# Copper resistance B: notes on a three-helix-face minibinder

## The covered surface

The binder covers a patch of Copper resistance B, a bacterial outer-membrane protein, built mostly from neighbouring strands and the loops beside them. Aromatic and other nonpolar side chains lie close to both acidic and basic ones, so the patch offers greasy contact and charge pairing side by side. Structures and outcomes here are all computed, none measured, and whether any of these designs really binds is unknown.

Target, Copper resistance B: MSCIRSLVAVSFLASIGFSTAVTAQEMISDTTARKQPLTTWGVQFEEFEYRYSDDDEELGVWNADAFYGTDDFKIRLLTTGEYEIQEQAYETLENQLVGQIPISKFFDAKAGVRFDTPEGPDRTYAVLGVAGLAPQWFEIDANLYVSKDGDTSAELDAEYELLFTNYWILAATLDASVAFSEDEEIGVGKGLVSTETGLRLSYDLIDRAFSPYVGVVHERKYGDSADLAEAGGGGTEDWFAVIGARIAF

Starting binder, 88 residues: MLTEEQEAERDAADREALERVFDYLKGENDEDPDDLIDLLLERIRNGSAQFRKGLRFVLPRVFFLDDYDEEDRQMKAEFIERIIEAIR

Here is the predicted structure of the unmutated complex.
């Protein structure tokens, strides 16, 4: 069974008092009227997509988050998962709850907890990471994870957008996972665990609130993690055609 | 068509403009907001297509706290409104 890439239903944490995404117009209105710290919130799906593999596998995949707080401190709930449609089971399911603060003009630090549930052995990790916009317009999200048993890993997510127009956008993504200790029960070997790369062509609608896309994704496992996957009867490399949307509230 | 070095110079100018806007909104410089708007309009015309993404990335990272006086908040709100109008 796979390593750590996942997707989760957003449980609508925004529904606990937040029903709309923050817009630039709402930010202006709030900053001009308030005498106390401006609190904002938002919900977005970076990915809400269907994948079809060259092995006829069908996946439902999402990567979503919600945040609440001020520009100096936010709480963020992140949810990612992969749902195997034919098997009606999660390949992965991951939730994170983090606090985040700005550490520079273009980068935030974050710390919190990650829960991998409900399929397979549950795992809980402490999270420490950074996210931001690098000088070459790469969006970077880099995280360290430490389990309750002391197993450690790191993950790097990077995205680059080629803007043919303000609305037609080609996004290239890289997701890479490395383990500094093994966890064979969940199929994780020491060393490079996996990569996921993607290329998605999107069209921005409703001022970027809804951006449908099509694309291709490549997933690959490496080293001992690939060996564990093969021993479990799984594959180590997949190509997917994808269709989905980025959504923001 | 720009060379690789010309693209790097354009991206650096765009990044510098974003940093100056960030610093102004956080109160870390005292630049004239009219000069900053002129800079932004110039970068919108001459910068990379991704400059608008950079502006949209900067705005949510700068919200005013209660330690700003009312006059500063009003000035920053008007500046943000002008940015939004410029990238609409």
């Amino acid at each position: 069974m796979s390593c750590i890439r996942s997707l989760v239903a957003v449980s609508f944490l925004a529904s606990i008092g937040f029903s709309t995404a923050v817009t630039a117009q709402e930010m202006i209105s709030d900053t001009t009227a308030r005498k106390q710290p401006l609190t904002t919130w938002g919900v977005q799906f970076e990915e809400f997509e269907y994948r079809y593999s060259d092995d006829d596998e069908e996946l439902g995949v999402w990567n979503a988050d919600a945040f609440y707080g001020t520009d100096d401190f936010k709480i963020r709930l992140l949810t990612t998962g992969e749902y195997e449609i034919q098997e009606q089971a999660y390949e992965t399911l991951e939730n994170q709850l983090v606090g985040q603060i700005p550490i520079s003009k273009f980068f935030d630090a974050k710390a919190g907890v990650r829960f991998d549930t409900p399929e397979g052995p549950d795992r809980t990790y402490a999270v420490l990471g950074v996210a931001g916009l690098a000088p070459q317009w790469f969006e970077i999200d880099a995280n360290l994870y430490v389990s309750k048993d002391g197993d450690t890993s790191a993950e790097l997510d990077a995205e680059y957008e080629l803007l043919f127009t303000n609305y037609w956008i080609l996004a290239a993504t890289l997701d890479a996972s490395v383990a500094f200790s093994e966890d064979e029960e969940i199929g994780v070997g020491k060393g490079l665990v996996s990569t996921e790369t993607g290329l998605r062509l999107s069209y921005d609608l409703i001022d970027r609130a809804f951006s449908p896309y099509v694309g291709v994704v490549h997933e690959r496992k490496y080293g001992d993690s690939a060996d564990l996957a093969e021993a479990g009867g799984g594959g180590t490399e997949d190509w997917f055609a994808v269709i989905g949307a980025r959504i923001a509230f | 068509m720009l060379t690789e070095e010309q693209e790097a110079e354009r991206d650096a100018a765009d990044r510098e403009a974003l940093e100056r806007v960030f610093d102004y909104l956080k109160g870390e410089n005292d630049e004239d907001p009219d000069d900053l708007i002129d800079l932004l309009l110039e970068r919108i015309r001459n910068g990379s297509a991704q400059f608008r993404k950079g502006l949209r990335f900067v705005l949510p990272r700068v919200f005013f706290l209660d330690d700003y006086d009312e006059e500063d908040r009003q000035m920053k709100a008007e500046f943000i409104e002008r940015i939004i109008e410029a990238i609409r």

Two binder helices do most of the work. On helix 1, Arg15 packs on the target's Phe106 and Pro135, and its side chain hydrogen-bonds to the backbone of Leu133 and Ala134. Leu18 packs on target Phe106 and Trp137, while Asp23 pairs with target Lys105. On helix 3, Lys53 forms salt bridges with target Glu139 and Glu161, Phe57 packs on Phe106, Gly132 and Leu133, and Arg61 pairs with Asp108. This starting binder is the first current lead.

## Helix 3 and its edges

Trial 1 makes the changes Q50R/F57I. After them, the binder is predicted to show a loss in affinity relative to the current lead, which stays. In the lead, Gln50 packs on target Trp137 and its side chain hydrogen-bonds to the backbone of Glu161; Phe57 sits on Phe106, Gly132 and Leu133. The variant has no trustworthy modelled pose, so its new contacts are unknown. One inference is that Ile57 loses the aromatic face that suited this pocket, but the two changes cannot be separated.

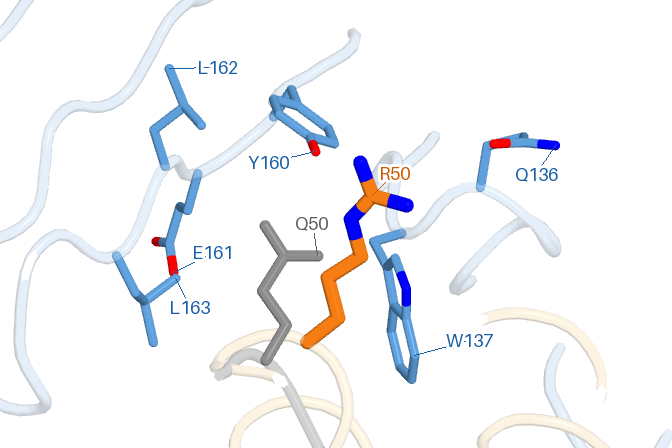
Close-up of Q50R, with the old side chain gray, the new one orange and target residues including Trp137, Tyr160 and Glu161 blue; the variant is laid onto the earlier design's pose. Here and below, any dashes link polar atoms that lie close in one sampled model; the discussion ignores those that don't recur across predictions.

Trial 2 makes the changes S48M/A77I. Their predicted effect on binding is unfavorable, and the current lead stays. Ser48, in the loop before helix 3, only grazes target Trp137, and Ala77 on helix 4 has no steady target contact. Both replacements are larger and greasier, but the variant's pose is too uncertain to show where they go. The contacts do not explain the loss.

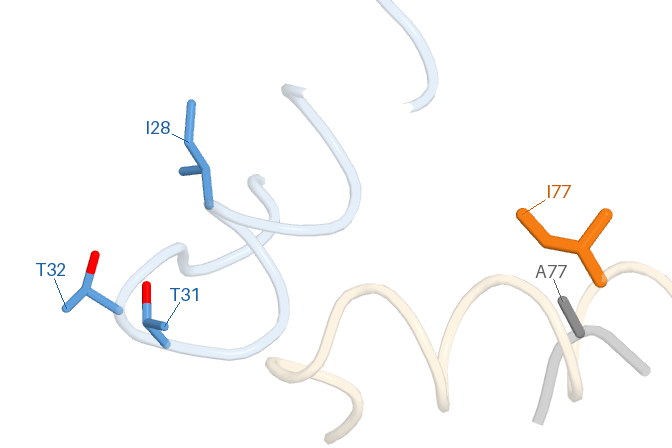
Close-up of A77I, with target residues Ile28, Thr31 and Thr32.

Trial 3 makes the single change P60D. Predicted effect on affinity: beneficial, by a large margin, so P60D is carried forward. Pro60 lies on helix 3 with only marginal contact to target Lys74, and Asp60 gains no steady contact of its own. The pose shifts, and Arg61 now also packs on target Lys105. Proline fits poorly within a helix, so a better-formed helix 3 is a possible reason, though the contacts alone do not establish it.

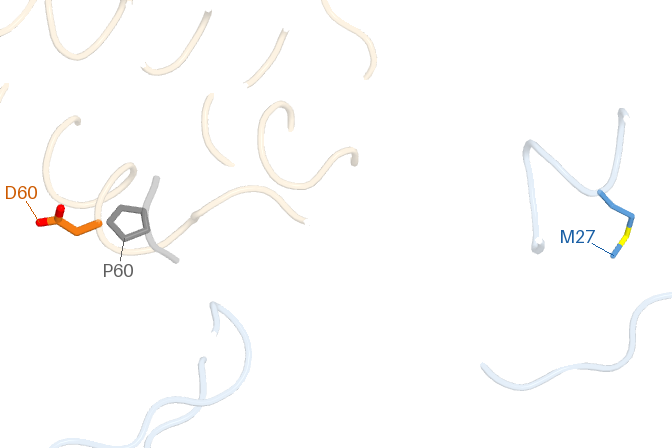
Close-up of P60D, with target residue Met27.

Trial 4 makes the single change F51V. The binder is predicted to show parity in affinity with the current lead, which stays. Phe51, on helix 3, only just reaches target Trp137; Val51 makes no steady contact, and the pose shifts. With so little contact to lose, a neutral result is plausible.

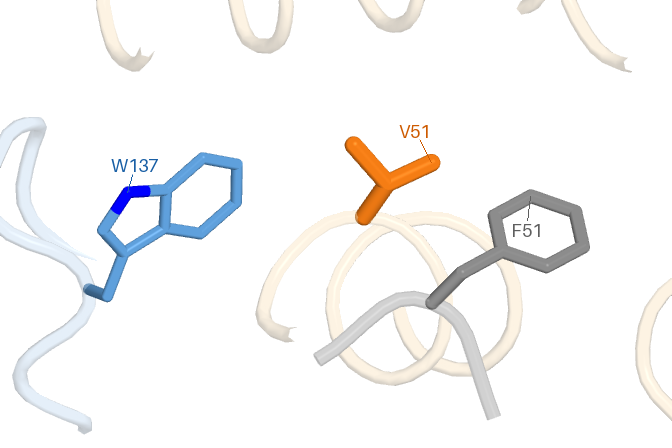
Close-up of F51V, with target residue Trp137.

## Helix 1 and the Lys105–Asp108 stretch

Trial 5 makes the changes E19L/Y68F. Their predicted effect on binding is unfavorable, and the lead stays. Glu19, on helix 1, packs on target Lys105 and Phe106; Leu19 keeps only Phe106. The binder's Tyr68, in a loop, grazes target Ala33, and Phe68 has no steady contact. The pose also shifts, costing Arg15 its packing on Phe106 and its hydrogen bond to the Leu133 backbone. Leucine has no charge to offer Lys105, which may contribute, but the pair is not separated.

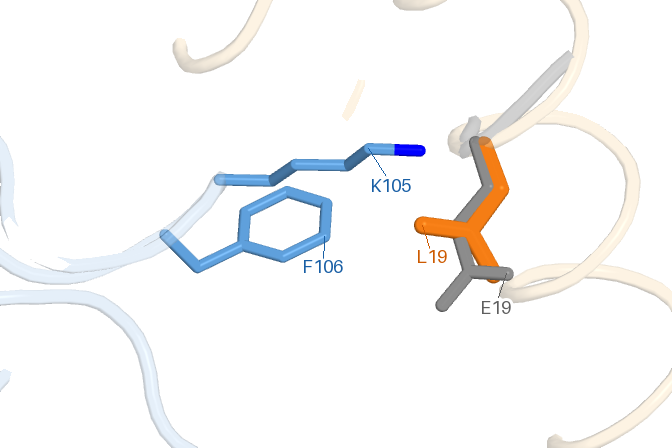
Close-up of E19L, with target residues Lys105 and Phe106 and the old binder laid onto the new pose.

Trial 6 makes the changes R15E/R61K. Predicted effect on affinity: detrimental, by a large margin; the lead stays. Glu15 loses every steady contact that Arg15 had on helix 1. Lys61, on helix 3, still packs on target Lys105 and Phe106 and keeps the salt bridge to Asp108, but gives up the side-chain hydrogen bonds to the backbone of Ser104, Lys105 and Phe107. Elsewhere, Arg88 loses its salt bridge to target Asp207 as the pose shifts. The empty contact list at Glu15 suggests that a short acidic side chain serves this site poorly, though R61K may share in the loss.

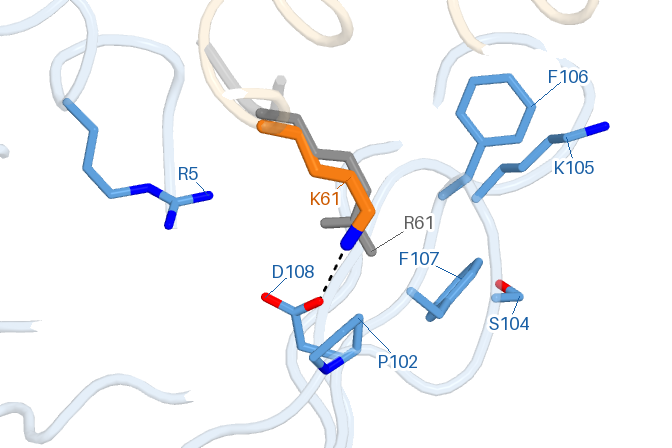
Close-up of R61K, with target residues including Lys105, Phe106 and Asp108 and the old binder laid onto the new pose.

Trial 7 makes the changes E19N/R61Y. The binder is predicted to show a large loss in affinity against the current lead, which stays. Glu19 had packed on target Lys105 and Phe106, and Arg61 had joined packing there to a salt bridge with Asp108. No reliable pose emerges for the variant. Both changes remove a charge, and tyrosine cannot replace arginine's salt bridge to Asp108; that is a likely but unproven part of the loss.

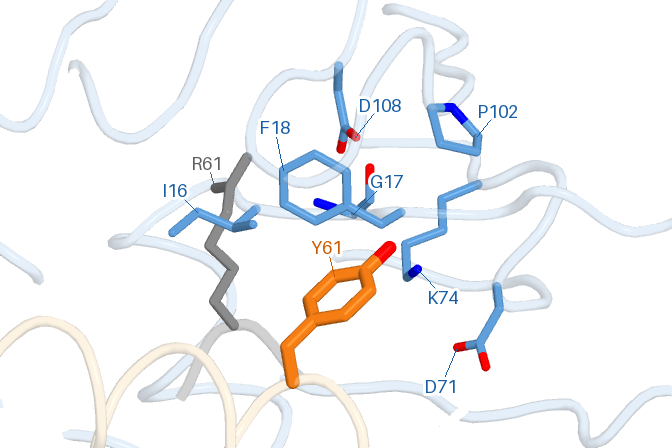
Close-up of R61Y, with target residues including Asp71, Lys74 and Asp108.

## The centre of helix 3

Trial 8 makes the changes Q50N/Y68Q. Their predicted effect on binding is unfavorable, and the lead stays. In the current pose, Gln50 packs on target Trp137 and Tyr160, hydrogen-bonds to Tyr160, and reaches the backbone of Glu161. Asn50 keeps all of this except the Glu161 bond, perhaps because its side chain is shorter. In the loop, Gln68 loses Tyr68's slight contact with target Ala33. A new salt bridge from Arg56 to target Asp204 does not rescue the prediction.

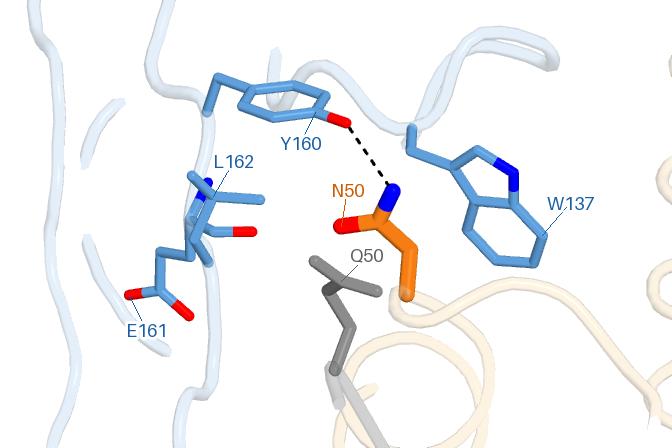
Close-up of Q50N, with target residues Trp137, Tyr160, Glu161 and Leu162.

Trial 9 makes the single change F57A. Predicted effect on affinity: strongly detrimental; the lead stays. Phe57 packs on target Phe106, Gly132 and Leu133 from the middle of helix 3. The variant's pose is not dependable, but alanine is far smaller and has no aromatic ring, so the likeliest reading is that this nonpolar pocket is left underfilled. Here the change stands alone, so the loss belongs to it.

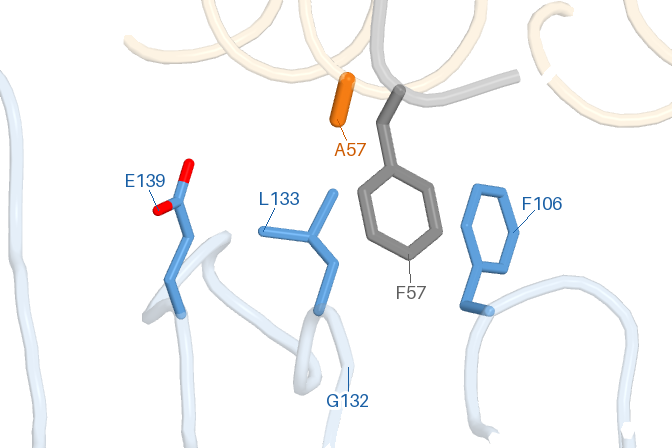
Close-up of F57A, with target residues Phe106, Gly132, Leu133 and Glu139.

## Charged partners of Lys105, Glu139 and Glu161

Trial 10 makes the changes D23Y/I87K. The binder is predicted to show a large loss in affinity against the current lead, which stays. Asp23, on helix 1, forms a salt bridge with target Lys105; tyrosine carries no negative charge to replace it. Ile87, on helix 4, has no steady target contact. The lost charge pair is a reasonable suspect, but the variant's pose is unclear and I87K is not tested separately.

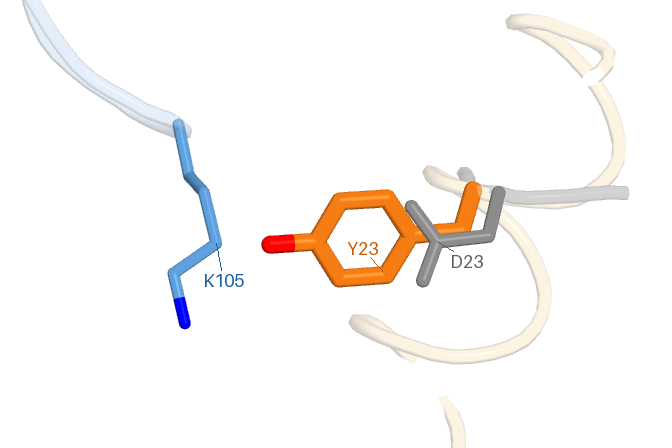
Close-up of D23Y, with target residue Lys105.

Trial 11 makes the changes K53G/R61H. Their predicted effect on binding is highly unfavorable, and the lead stays. Lys53 packs on and pairs with target Glu139 and Glu161, while Arg61 pairs with Asp108. Glycine has no side chain with which to keep the first set of contacts, and histidine is a shorter, less reliably charged stand-in for arginine. The model settles on no clear pose, so the shares of the two changes remain unknown.

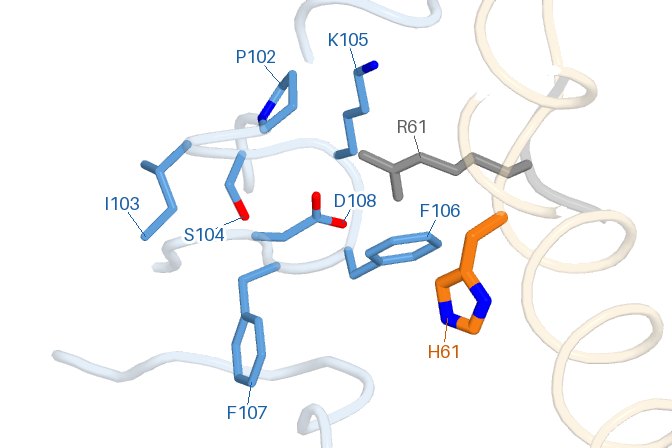
Close-up of R61H, with target residues including Lys105, Phe106 and Asp108.

## The Leu133–Trp137 strand and the loop after helix 3

Trial 12 makes the changes R15W/R61K. Predicted effect on affinity: beneficial, so both are carried forward. Trp15 gives up Arg15's hydrogen bonds to the target backbone but packs on Phe106, Leu133, Ala134, Pro135 and Trp137, a broader contact. Lys61 keeps its packing and the salt bridge to Asp108, and Arg56 gains one to Asp204. Trial 6 paired the same R61K with Glu15 and lost heavily, so tryptophan clearly suits position 15 better than glutamate in that setting, plausibly because its large aromatic side chain matches a nonpolar surface.

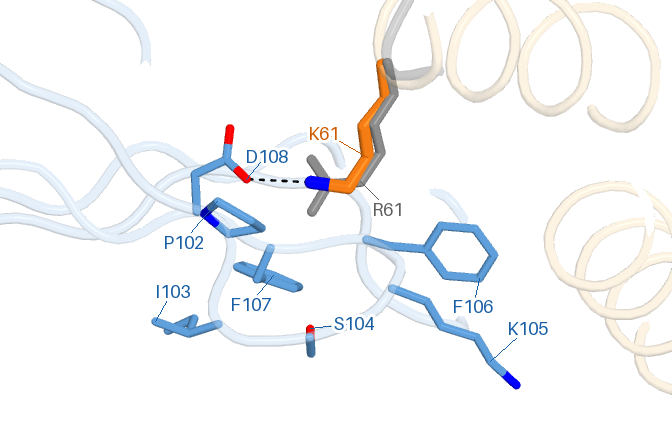
Close-up of R61K, with target residues including Lys105, Phe106 and Asp108.

Trial 13 makes the changes A49Q/F63G. The binder is predicted to show a gain in affinity over the current lead, and both changes are carried forward. Ala49, at the start of helix 3, had grazed target Leu162 and Leu163; Gln49 packs on both, and its side chain hydrogen-bonds to the Leu163 backbone. In the loop, Gly63 gives up Phe63's packing on target Thr40 and Phe67 and its backbone bond to Asp71. The pose shifts: Arg52 gains a bond to the Thr165 backbone and Phe57 reaches Glu139, while Lys26 trades its salt bridge with Asp71 for packing. The longer polar side chain of Gln49 may help, but nothing isolates it from F63G.

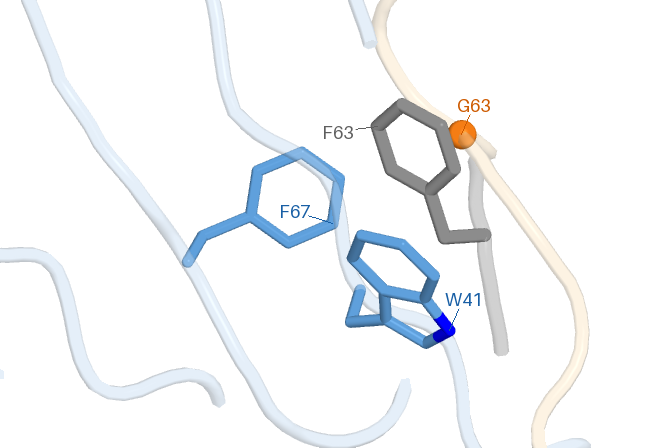
Close-up of F63G, with target residues Trp41 and Phe67 and the old binder laid onto the new pose.

Trial 14 makes the single change F64E. Its predicted effect on binding is unfavorable, and the lead stays. Phe64, in the same loop, packs on target Trp41 and Phe249 and shares a backbone-to-backbone hydrogen bond with Trp41. Glu64 turns to Phe67 and Lys74 instead, pairing with Lys74 and Arg76 but sitting near the like-charged Asp71. Arg52 also loses its bond to the Thr165 backbone. The new salt bridges apparently do not repay the lost aromatic contact.

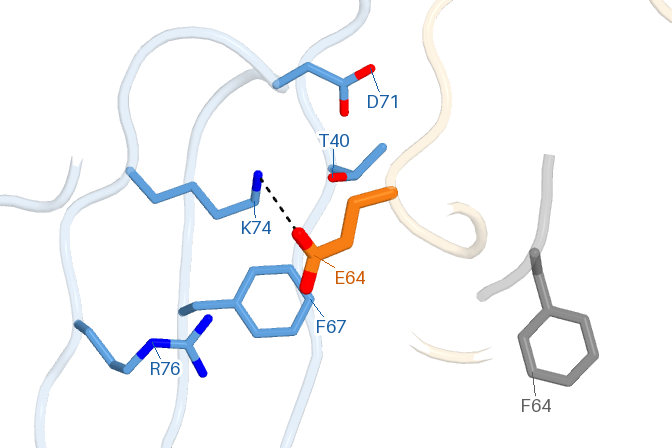
Close-up of F64E, with target residues Thr40, Phe67, Asp71, Lys74 and Arg76 and the old binder laid onto the new pose.

## Both helices on the aromatic patch

Trial 15 makes the changes W15R/V62Q. Predicted effect on affinity: detrimental, by a large margin; the lead stays. Arg15 retains packing on target Phe106 and Pro135 but loses Trp15's contact with Leu133, Ala134 and Trp137. At the end of helix 3, Val62's backbone bond to target Thr40 disappears, and Gln62 makes only marginal contacts. The narrower nonpolar contact at position 15 fits the loss, though V62Q may add to it.

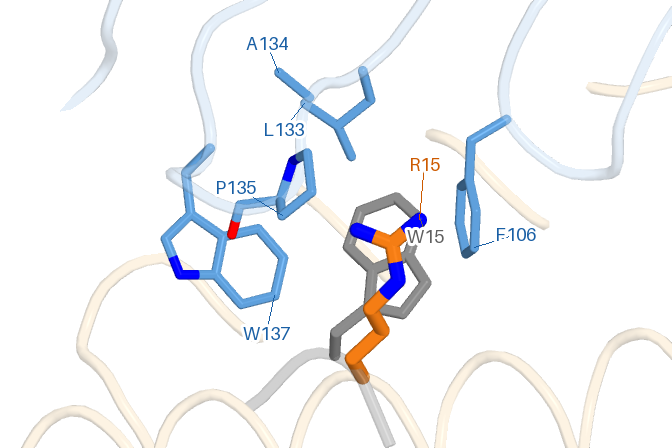
Close-up of W15R, with target residues Phe106, Leu133, Ala134, Pro135 and Trp137.

Trial 16 makes the changes L25A/F51L. The binder is predicted to show a loss in affinity relative to the current lead, which stays. Leu25, on helix 1, had only grazed target Leu38, and Ala25 has no steady contact; Leu51 touches Trp137 as lightly as Phe51 did. The more visible cost is elsewhere: as the pose shifts, Gln49 loses its packing on Leu162 and Leu163 and its bond to the Leu163 backbone. Why these changes disturb Gln49 is not clear from the contacts.

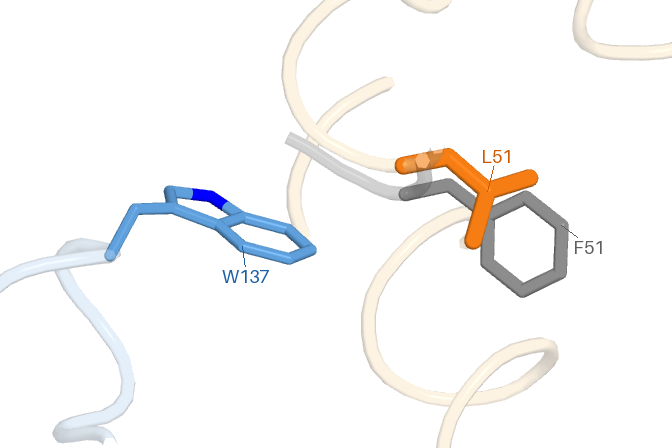
Close-up of F51L, with target residue Trp137.

Trial 17 makes the changes K53L/F57S. Their predicted effect on binding is unfavorable, and the lead stays. Leu53 packs on target Leu133 and Glu139 but cannot form Lys53's salt bridges with Glu139 and Glu161. Ser57 keeps only Phe106 from Phe57's wider contact. The binder also adopts a different modelled pose. Losing a positive charge and an aromatic side chain together fits the result, without showing which matters more.

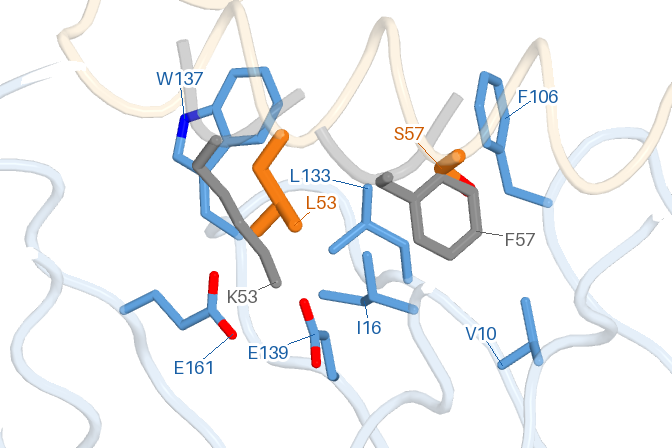
Close-up of K53L and F57S, with target residues including Phe106, Leu133, Glu139 and Glu161.

## The best design and what this surface wants

The overall best is the lead from trial 13, which carries P60D, R15W, R61K, A49Q and F63G. It is predicted to be far better than the start. In its final pose, Asp60 forms a salt bridge with target Arg208, a contact not seen when P60D first appeared.

Best binder: MLTEEQEAERDAADWEALERVFDYLKGENDEDPDDLIDLLLERIRNGSQQFRKGLRFVLDKVGFLDDYDEEDRQMKAEFIERIIEAIR

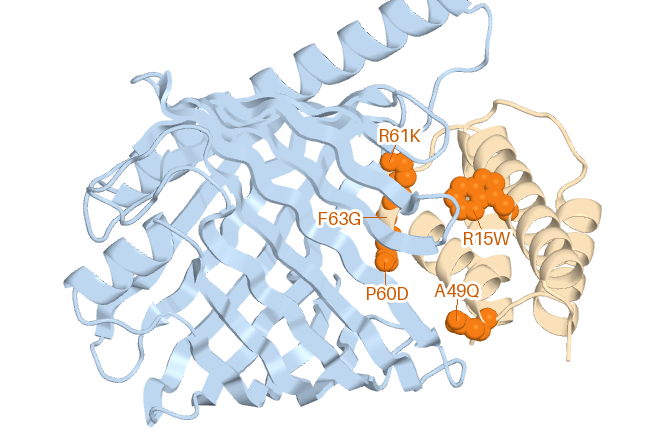
The whole final complex, with the target pale blue, the binder pale orange and the side chains that differ from the start shown as orange spheres.

The predictions favor a binder that fills the nonpolar patch around target Phe106, Leu133 and Trp137 with large aromatic side chains. Position 57 wants phenylalanine: alanine alone is costly, and isoleucine and serine also lose in combination. Position 15 favors tryptophan, with glutamate and a return to arginine both losing in paired trials. Phe64 is best kept over glutamate, against Trp41 and Phe249.

Around that patch, charge should be matched. Asp23 and Glu19 suit target Lys105, Lys53 suits Glu139 and Glu161, and a basic residue at 61 suits Asp108; lysine works there alongside Trp15, but its own effect is never isolated. Gln50 is worth keeping for its reach to the Glu161 backbone, and Gln49 looks useful beside Leu162 and Leu163, though it was tested only with F63G.

The main things to avoid are small or polar replacements at 57, uncharged ones at 53 and 61, and proline at 60. Position 51 is more forgiving, since valine is neutral there. Where changes came in pairs, these remain leanings rather than rules.